The target was the pilus assembly protein PilZ from Pseudomonas, or possibly one domain of it. Its binding site spanned several strands and their neighbouring loops, mixing hydrophobic and charged side chains.

Target sequence: MSATSVNSPAQLDYGLDTPTGRITRSAECRIGLEQVENDPFCFAIRVPAPLPEDLEQARTLVLRVEGRRLQGTVRHSERLEDDSLRLVVEPD

The binder was an antibody Fv with a heavy chain (HC) and a light chain (LC), each numbered sequentially rather than by an antibody scheme.

Starting sequences: VH: QVQLQESGPGLVKPSETLSLTCTVSGFDDFNSNWHWVRQAPGKGLEWLGVIFVFGQILYNTPFTSRLTISVDTSKNQFSLKLSSVTAADTAVYYCARLKRRRFDHWGQGTLVTVSS VL: EIVLTQSPDFQSVTPKEKVTITCRASQSADEGVHWYQQKPDQSPKLLIKHASELDSGIPSRFSGSGSGTDFTLTINSLEAEDAATYYCQQLMNSTFTFGQGTKLEIK

This is the structural model for those sequences.
Amino acid sequence: MSATSVNSPAQLDYGLDTPTGRITRSAECRIGLEQVENDPFCFAIRVPAPLPEDLEQARTLVLRVEGRRLQGTVRHSERLEDDSLRLVVEPD
Amino acid sequence: QVQLQESGPGLVKPSETLSLTCTVSGFDDFNSNWHWVRQAPGKGLEWLGVIFVFGQILYNTPFTSRLTISVDTSKNQFSLKLSSVTAADTAVYYCARLKRRRFDHWGQGTLVTVSS
Amino acid sequence: EIVLTQSPDFQSVTPKEKVTITCRASQSADEGVHWYQQKPDQSPKLLIKHASELDSGIPSRFSGSGSGTDFTLTINSLEAEDAATYYCQQLMNSTFTFGQGTKLEIK
């Protein structure tokens, strides 16, 4: 039960919509795990560039990090000034 | 299947501290929000507080000065301490799981009576 | 302060009767309210989520409706086992609030 982390190996499985239906992609990368200010129901991940393919379009996420499996809905994504991506996820 | 079980003393003297533990078992992940809710005899449900999935703790406003929630992840337990109790704190105390912003599993409840 | 006010506090009902319970929120509920059933000497049980969605395994005689500040729970053909206390619940500003409860008894 970790509050934050700044550089942890992770496996991401993320779903996104295409014209022909929902698809799932997988990636391994290092991430930062963050609390969301003023919304304790959500967590955020920071993914440094170069980003996994189509991650910015993710609507759902299964995250495996630090021995934990977190699954949820992507509520918000934001490309940051250093080209990293911040995803705010509400757990299922 | 997740299971929740409250335990602790059923009788507490006024001005002392009420202390309860919820033991969580049967779950396949630890990604839930864990709550304490109480119900005075013949009355409605009253939310006390939560420990969120990432360890943040939040208390219902009337209880912020008297209530402490803590967690022991090595034992899959979370606990409640309510200080300076009075007869008004007599209630059945439930622990409950919140998932998708709803209480979907509850312990069976434990009655705590505050009496001299 | 967030308050949920239910009506009625108590109702004596007959089997097969249609029963309606209301819940009024002091502030608008973006997710709607959730409804719980608590039978005597039992823990609460989730019935309806997001104002109108039945939880898995809940009989279709239960339904919910409403938005904003006004919500209803309906039992369309009451059965004897539906004698219980019903609560609405709202989450607002990270605060969980329950209504005061509506007790249904069979008579």
């Amino acid at each position: 039960m970790s509050a934050t982390s700044v550089n942890s190996p992770a496996q991401l499985d993320y779903g996104l919509d295409t014209p022909t239906g929902r698809i799932t992609r997988s990636a391994e990368c290092r991430i930062g795990l963050e609390q969301v200010e003023n919304d304790p129901f959500c967590f955020a991940i920071r993914v440094p560039a170069p980003l996994p393919e189509d991650l910015e379009q993710a609507r759902t996420l299964v995250l495996r990090v630090e021995g934990r499996r977190l699954q949820g809905t992507v509520r918000h994504s934001e490309r940051l000034e250093d080209d990293s991506l911040r995803l705010v996820v509400e757990p299922d | 299947q997740v299971q929740l079980q409250e335990s602790g003393p059923g009788l507490v003297k006024p001005s002392e501290t009420l202390s309860l533990t919820c033991t969580v078992s049967g779950f396949d992940d630890f990604n839930s929000n864990w709550h304490w809710v109480r119900q005075a005899p013949g009355k409605g449900l009253e939310w006390l507080g939560v420990i969120f999935v990432f360890g943040q703790i939040l208390y219902n406003t009337p209880f912020t000065s008297r209530l402490t929630i803590s967690v022991d992840t090595s034992k899959n337990q979370f606990s409640l301490k309510l200080s300076s109790v009075t007869a008004a704190d007599t209630a059945v105390y439930y622990c409950a799981r919140l998932k998708r912003r709803r209480f979907d599993h509850w312990g069976q409840g434990t009655l705590v009576t505050v009496s001299s | 302060e967030i308050v949920l006010t239910q009506s009625p506090d108590f109702q004596s009902v007959t089997p097969k009767e249609k029963v309606t319970i209301t819940c009024r929120a002091s502030q608008s509920a973006d997710e709607g309210v959730h409804w719980y059933q608590q039978k005597p000497d039992q823990s609460p049980k989730l019935l309806i989520k997001h104002a109108s969605e039945l939880d898995s395994g809940i009989p279709s005689r239960f339904s919910g409706s409403g938005s904003g500040t006004d919500f209803t729970l309906t039992i369309n053909s009451l059965e004897a086992e539906d004698a219980a206390t019903y609560y609405c619940q709202q989450l607002m500003n990270s605060t969980f609030t329950f209504g005061q409860g509506t007790k249904l008894e069979i008579k």

All structures and changes in binding described here were computed, and none was measured experimentally.

Binder residues carry an HC or LC label; all others belong to the target. Initially, Phe41 was surrounded by HC Phe52, HC Leu98, HC Arg101, LC Leu91 and LC Phe96. In CDR-H2, HC Phe54 rested on Leu33, Phe43 and Leu70. HC Asn31 and the backbone of HC Val53 hydrogen-bonded to Arg68, while the basic residues of CDR-H3 faced Glu90 and Asp92.

## Variant 1: HC R100K

HC R100K was predicted to be neutral relative to the starting design. Lysine lay against Asp92 as arginine had, preserving the positive charge in CDR-H3, while HC Gln56 shifted from Gln35 to Pro40. The mutation was not kept.

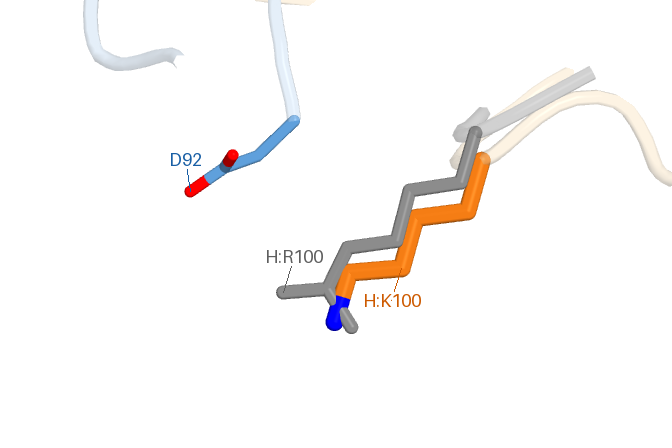
HC R100K, with the old side chain in gray, the new one in orange and target Asp92 in blue. In every panel, a dashed line is a polar contact in that particular model; the description keeps to bonds found in a majority of the models.

## Variant 2: HC Q56T and HC R100K

Pairing HC Q56T with HC R100K also gave a neutral prediction. In CDR-H2, the threonine hydrogen-bonded to Gln35, where glutamine had simply packed. The lysine left Asp92 and only grazed Glu90. The starting design remained the current lead.

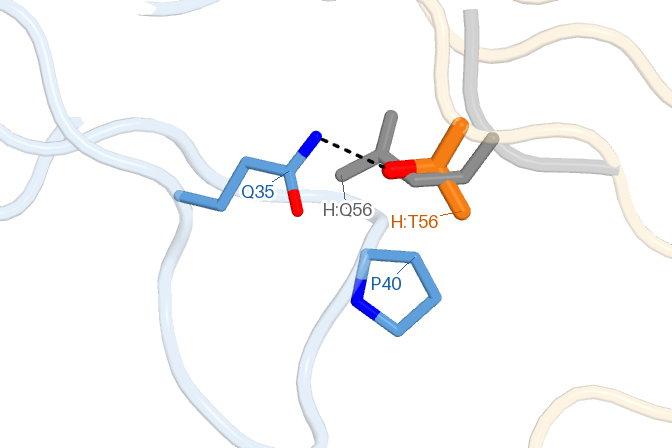
HC Q56T beside target Gln35 and Pro40.

## Variant 3: HC F30W

The CDR-H1 mutation HC F30W was predicted to be neutral and was set aside. Phenylalanine had made no consistent target contact, and the larger tryptophan merely brushed Arg68, so the extra aromatic surface apparently went unused. HC Arg101 also lost contact with Phe41.

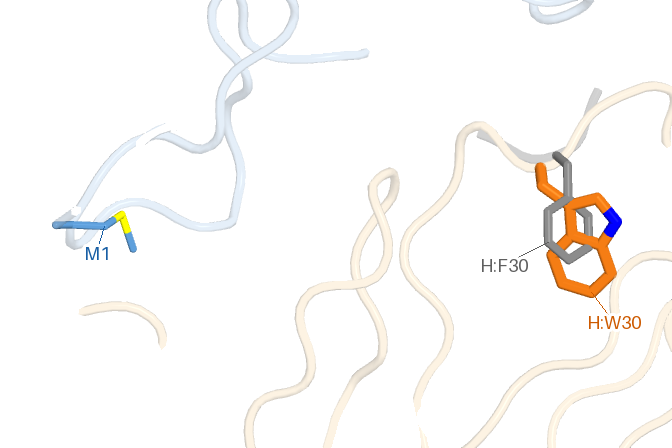
HC F30W with target Met1.

## Variant 4: HC F54V

For HC F54V, the predicted effect was neutral. Valine retained Leu33 and Phe43 and exchanged Leu70 for Gln35, suggesting that this hydrophobic patch did not require an aromatic ring. The current lead was unchanged.

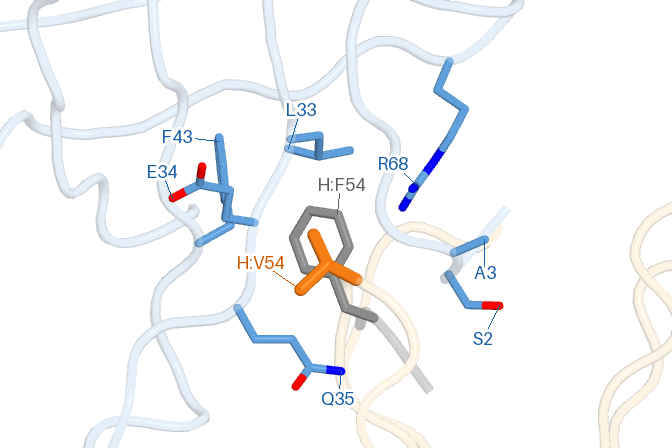
HC F54V among target residues including Leu33, Gln35 and Phe43.

## Variant 5: HC F54M

HC F54M was predicted to be strongly beneficial and became the current lead. Methionine kept Leu33 and Phe43, gave up Leu70 and reached Thr4 and Glu34, while its backbone hydrogen-bonded to Gln35. Nearby, HC Gln56 gained contact with Pro40. A long, flexible hydrophobic side chain probably followed this surface better than either a rigid ring or a short, branched valine.

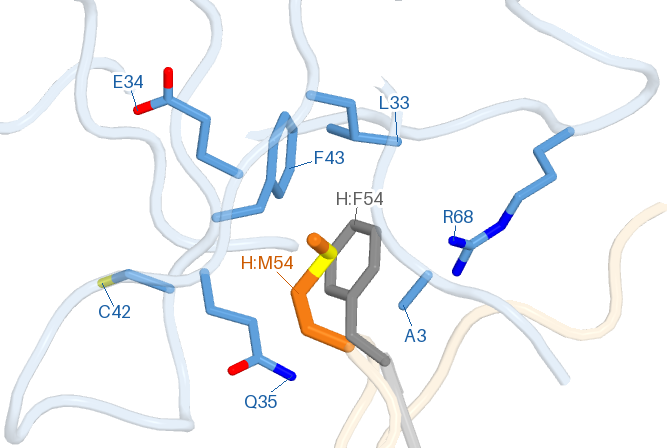
HC F54M among target residues including Leu33, Glu34, Gln35 and Phe43.

## Variant 6: HC K99Y and HC R101H

Together, HC K99Y and HC R101H were predicted to be deleterious, and both were dropped. Tyrosine still rested on Asp92, but histidine only skimmed Phe41 and Glu90, without arginine's salt bridge to the latter. Removing positive charge opposite two acidic residues was a plausible cause, although the mutations were not separated.

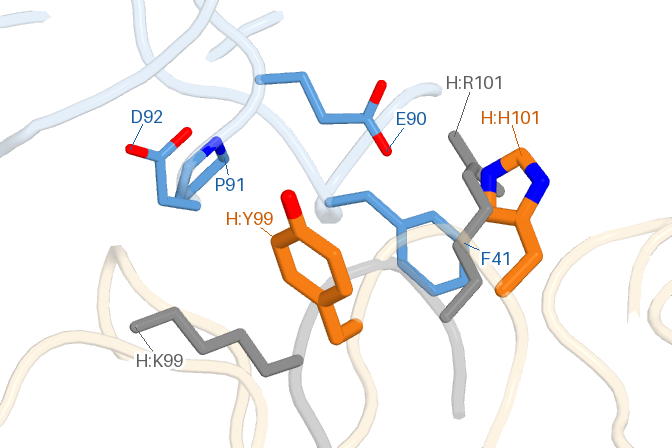
HC R101H and HC K99Y with target Phe41, Glu90, Pro91 and Asp92.

## Variant 7: HC F30E and HC F52L

The prediction for HC F30E with HC F52L was deleterious, so the current lead stood. Glutamate brought a previously idle position into a salt bridge with Arg68, and leucine kept phenylalanine's contacts with Pro40 and Phe41. HC Asn31 gained Gln71, while HC Gln56 lost Pro40. Leucine may have matched the two target rings less well than an aromatic side chain, but the pair left the cause uncertain.

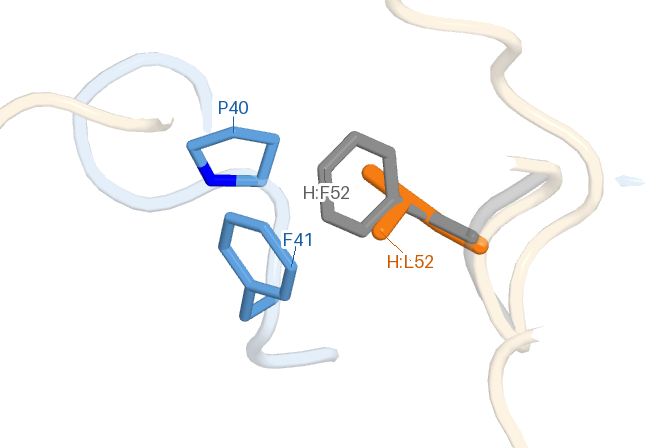
HC F52L against target Pro40 and Phe41.

## Variant 8: HC N31D and LC S94N

Combining HC N31D with LC S94N was predicted to be neutral. Aspartate turned packing against Arg68 into a salt bridge and stayed on Leu70. In CDR-L3, asparagine settled against Pro40 and Phe41, which serine had scarcely reached. Despite these closer contacts, the variant was not adopted.

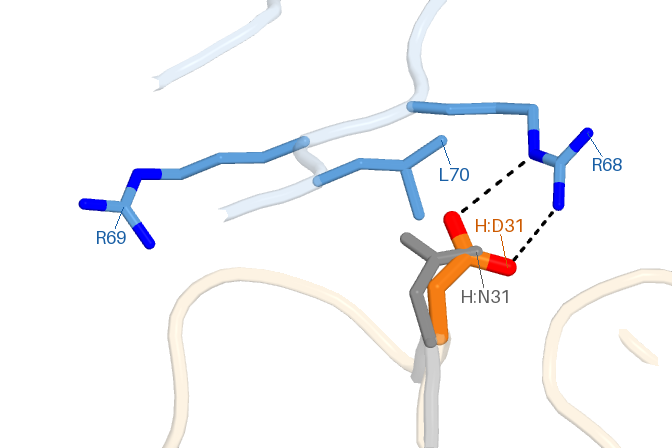
HC N31D with target Arg68, Arg69 and Leu70.

## Variant 9: HC N31R

HC N31R was predicted to be deleterious and was discarded. Arginine still touched Arg68 and Leu70, but placed its positive charge close to that of Arg68, making repulsion a likely explanation. Elsewhere, HC Arg100 stopped packing against Asp92.

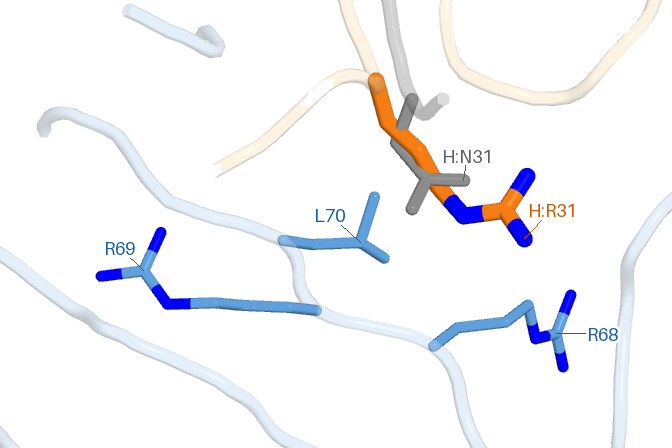
HC N31R facing target Arg68, Arg69 and Leu70.

## Variant 10: HC N31D

On its own, HC N31D came out neutral in the prediction. The salt bridge to Arg68 formed again, and the Leu70 contact persisted. The cost of stripping water from the charges may have offset their attraction. HC Asn31 was retained.

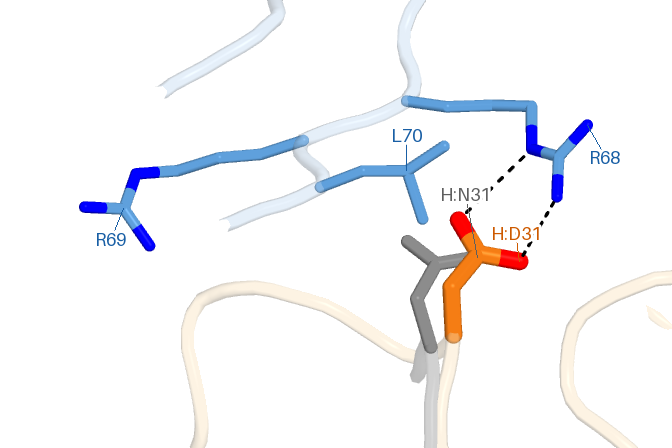
HC N31D near target Arg68, Arg69 and Leu70.

## Variant 11: HC D29V and HC F30E

HC D29V with HC F30E was predicted to be beneficial, and both entered the current lead. Valine gave up aspartate's faint contact with Arg69. Glutamate, unlike phenylalanine, lay against Arg68 and made a backbone hydrogen bond to it. HC Arg100 also gained a hydrogen bond to target Thr73. Moving the acidic residue one place along CDR-H1 may have seated the loop better, though neither mutation was tested alone.

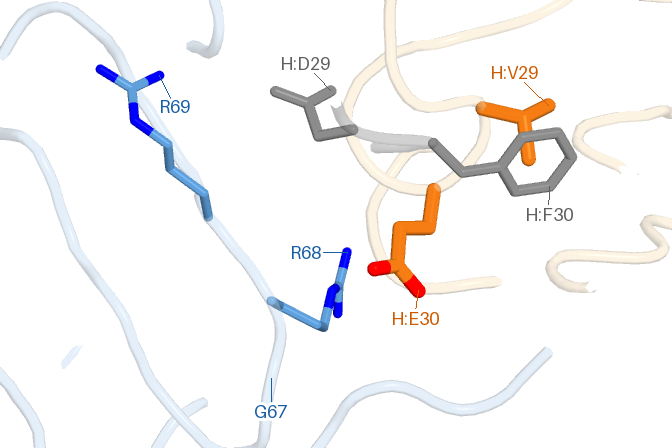
HC F30E and HC D29V with target Gly67, Arg68 and Arg69.

## Variant 12: HC V53I and LC S94N

Adding HC V53I and LC S94N had a beneficial predicted effect, and the pair was carried forward. Isoleucine preserved valine's backbone hydrogen bond to Arg68 and its contact with Pro91, while extending to Leu70. Asparagine again met Pro40 and Phe41 more fully than serine. HC Asn31 gained a hydrogen bond to Arg68 and HC Arg100 reached Glu90, whereas framework HC Thr73 left Met1. Both slightly larger side chains plausibly improved the fit, but their shares were unresolved.

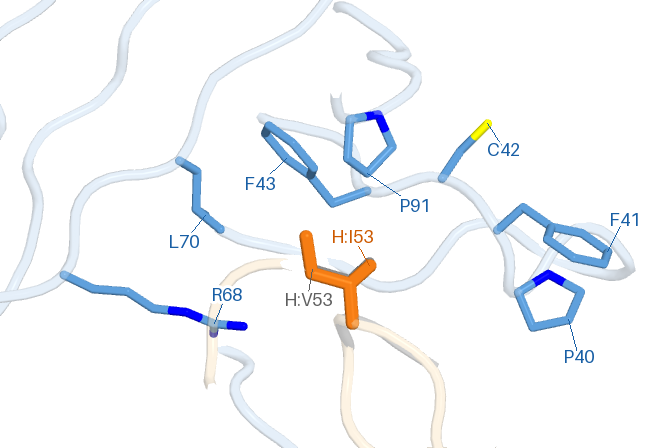
HC V53I among target residues including Arg68, Leu70 and Pro91.

## Variant 13: HC R100K

In this background, HC R100K was again predicted to be neutral and was not kept. Lysine held the hydrogen bond to target Thr73, but lost the Glu90 contact and Asp92 salt bridge and sat near the positive Arg75. The contacts did not explain why this was tolerated.

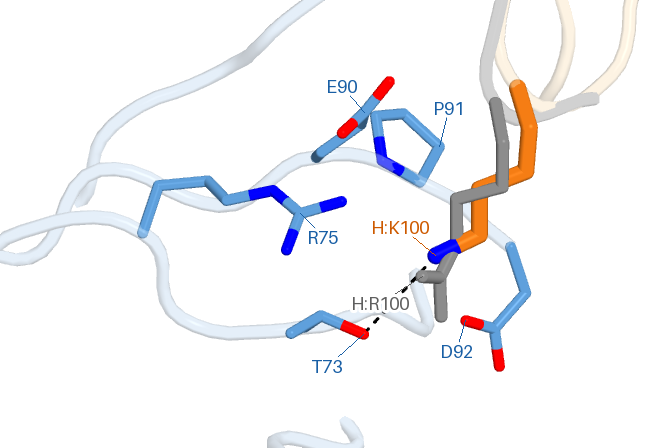
HC R100K with target Thr73, Arg75, Glu90, Pro91 and Asp92.

## Variant 14: HC R101V

HC R101V was predicted to be deleterious. Arginine had formed salt bridges with Asp39 and Glu90 and leaned on Phe41, despite lying near Arg75; valine made no lasting contact. HC Arg100 switched its salt bridge from Asp92 to Glu90 and lost its bond to target Thr73. Valine presumably lacked the necessary reach and charge, and arginine stayed.

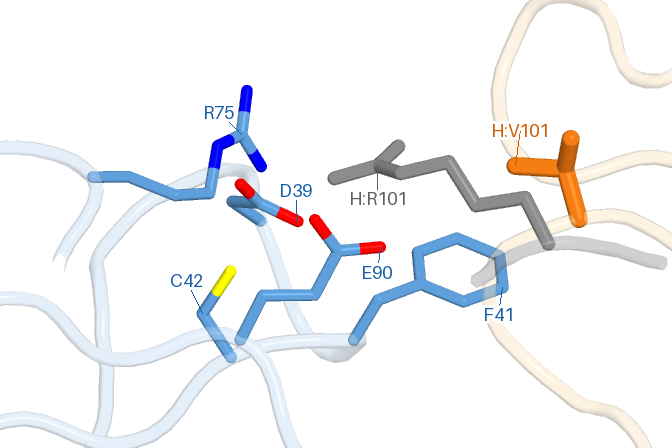
HC R101V with target residues including Asp39, Phe41, Arg75 and Glu90.

## Variant 15: HC Q56Y and HC R101K

The combination of HC Q56Y and HC R101K was predicted to be deleterious and was rejected. Tyrosine kept Pro40 but lost Gln35. Lysine stayed on Phe41 without either of arginine's salt bridges, and HC Asn31 lost its hydrogen bond to Arg68. Lysine's single amino group may have been a poor substitute for the broad guanidinium, although tyrosine could also have been responsible.

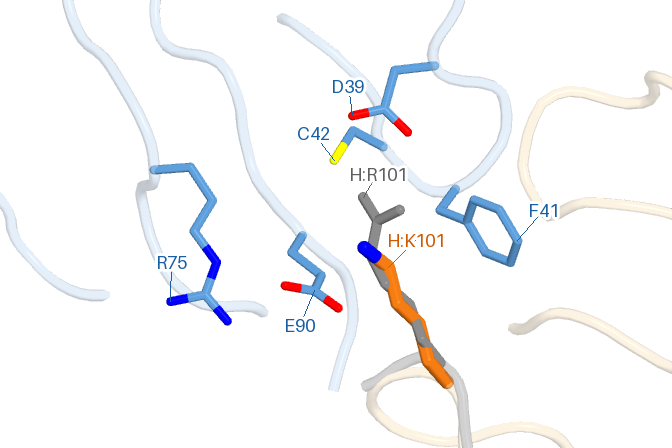
HC R101K with target residues including Asp39, Phe41 and Glu90.

## Variant 16: HC L98Q

In CDR-H3, HC L98Q was predicted to be beneficial and became the current lead. Leucine had packed against Phe41, whereas glutamine only brushed Phe41 and Asp92. Packing appeared between HC Asn31 and Arg69, HC Thr73 and Met1, and HC Arg100 and Asp92. Meanwhile, HC Asn31 lost its Arg68 hydrogen bond, HC Arg100 its packing against Glu90, and HC Arg101 its Asp39 salt bridge. These mixed changes offered no clear explanation for the gain.

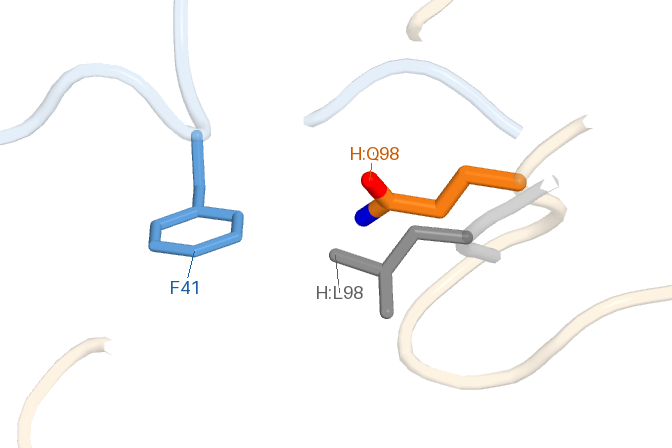
HC L98Q beside target Phe41.

## Variant 17: HC F52R and HC R100A

HC F52R together with HC R100A was predicted to be strongly deleterious, and neither was kept. The new arginine still touched Pro40 and Phe41, but brought charge to a hydrophobic patch. Alanine only grazed Glu90 and Pro91, forfeiting the Asp92 salt bridge and hydrogen bonds to target Thr73 and the Glu90 backbone. HC Met54 lost its backbone bond to Gln35, and HC Gln56 left Pro40. Gains elsewhere, including a restored bridge from HC Arg101 to Asp39, evidently did not compensate. Either mutation could have driven the decline.

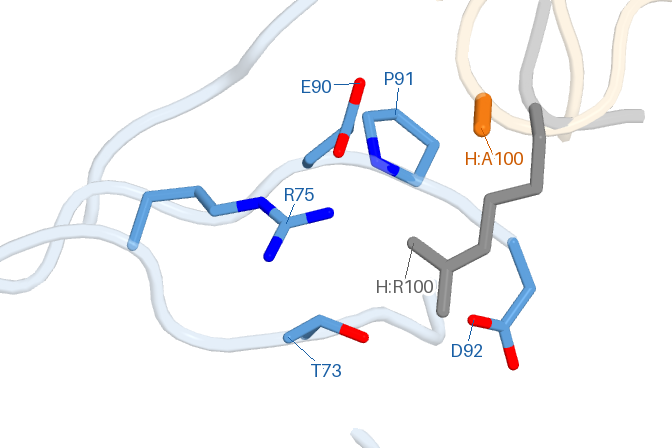
HC R100A with target Thr73, Arg75, Glu90, Pro91 and Asp92.

## The final design

Variant 16 was the best overall, with a large predicted improvement over the start. It carried HC D29V, F30E, V53I, F54M and L98Q, plus LC S94N.

Final sequences: VH: QVQLQESGPGLVKPSETLSLTCTVSGFDVENSNWHWVRQAPGKGLEWLGVIFIMGQILYNTPFTSRLTISVDTSKNQFSLKLSSVTAADTAVYYCARQKRRRFDHWGQGTLVTVSS VL: EIVLTQSPDFQSVTPKEKVTITCRASQSADEGVHWYQQKPDQSPKLLIKHASELDSGIPSRFSGSGSGTDFTLTINSLEAEDAATYYCQQLMNNTFTFGQGTKLEIK

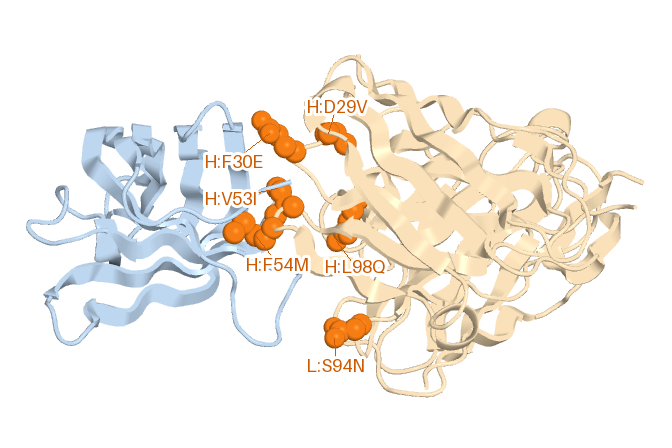
The final complex, with the target in pale blue, the binder in pale orange and side chains changed from the start as orange spheres.

Against PilZ, the predictions favored a hydrophobic CDR-H2: above all, flexible HC Met54 on Leu33 and Phe43, accompanied by HC Ile53 on Leu70 and Pro91 and aromatic HC Phe52 on Pro40 and Phe41. LC Leu91, LC Asn94 and LC Phe96 completed the cover of Phe41, while polar HC Gln98 was preferred to leucine beside it.

At the charged parts of the site, the favored designs placed HC Glu30, introduced with HC Val29, and a small polar or acidic residue at HC 31 against Arg68. They kept HC Arg101 opposite Glu90 and either arginine or lysine at HC 100. The predictions argued against positive charge at HC 31 and against replacing HC Arg101. Less certainly, because the mutations came in pairs, they also disfavored losing the ring of HC Phe52 or trimming HC Arg100 to alanine.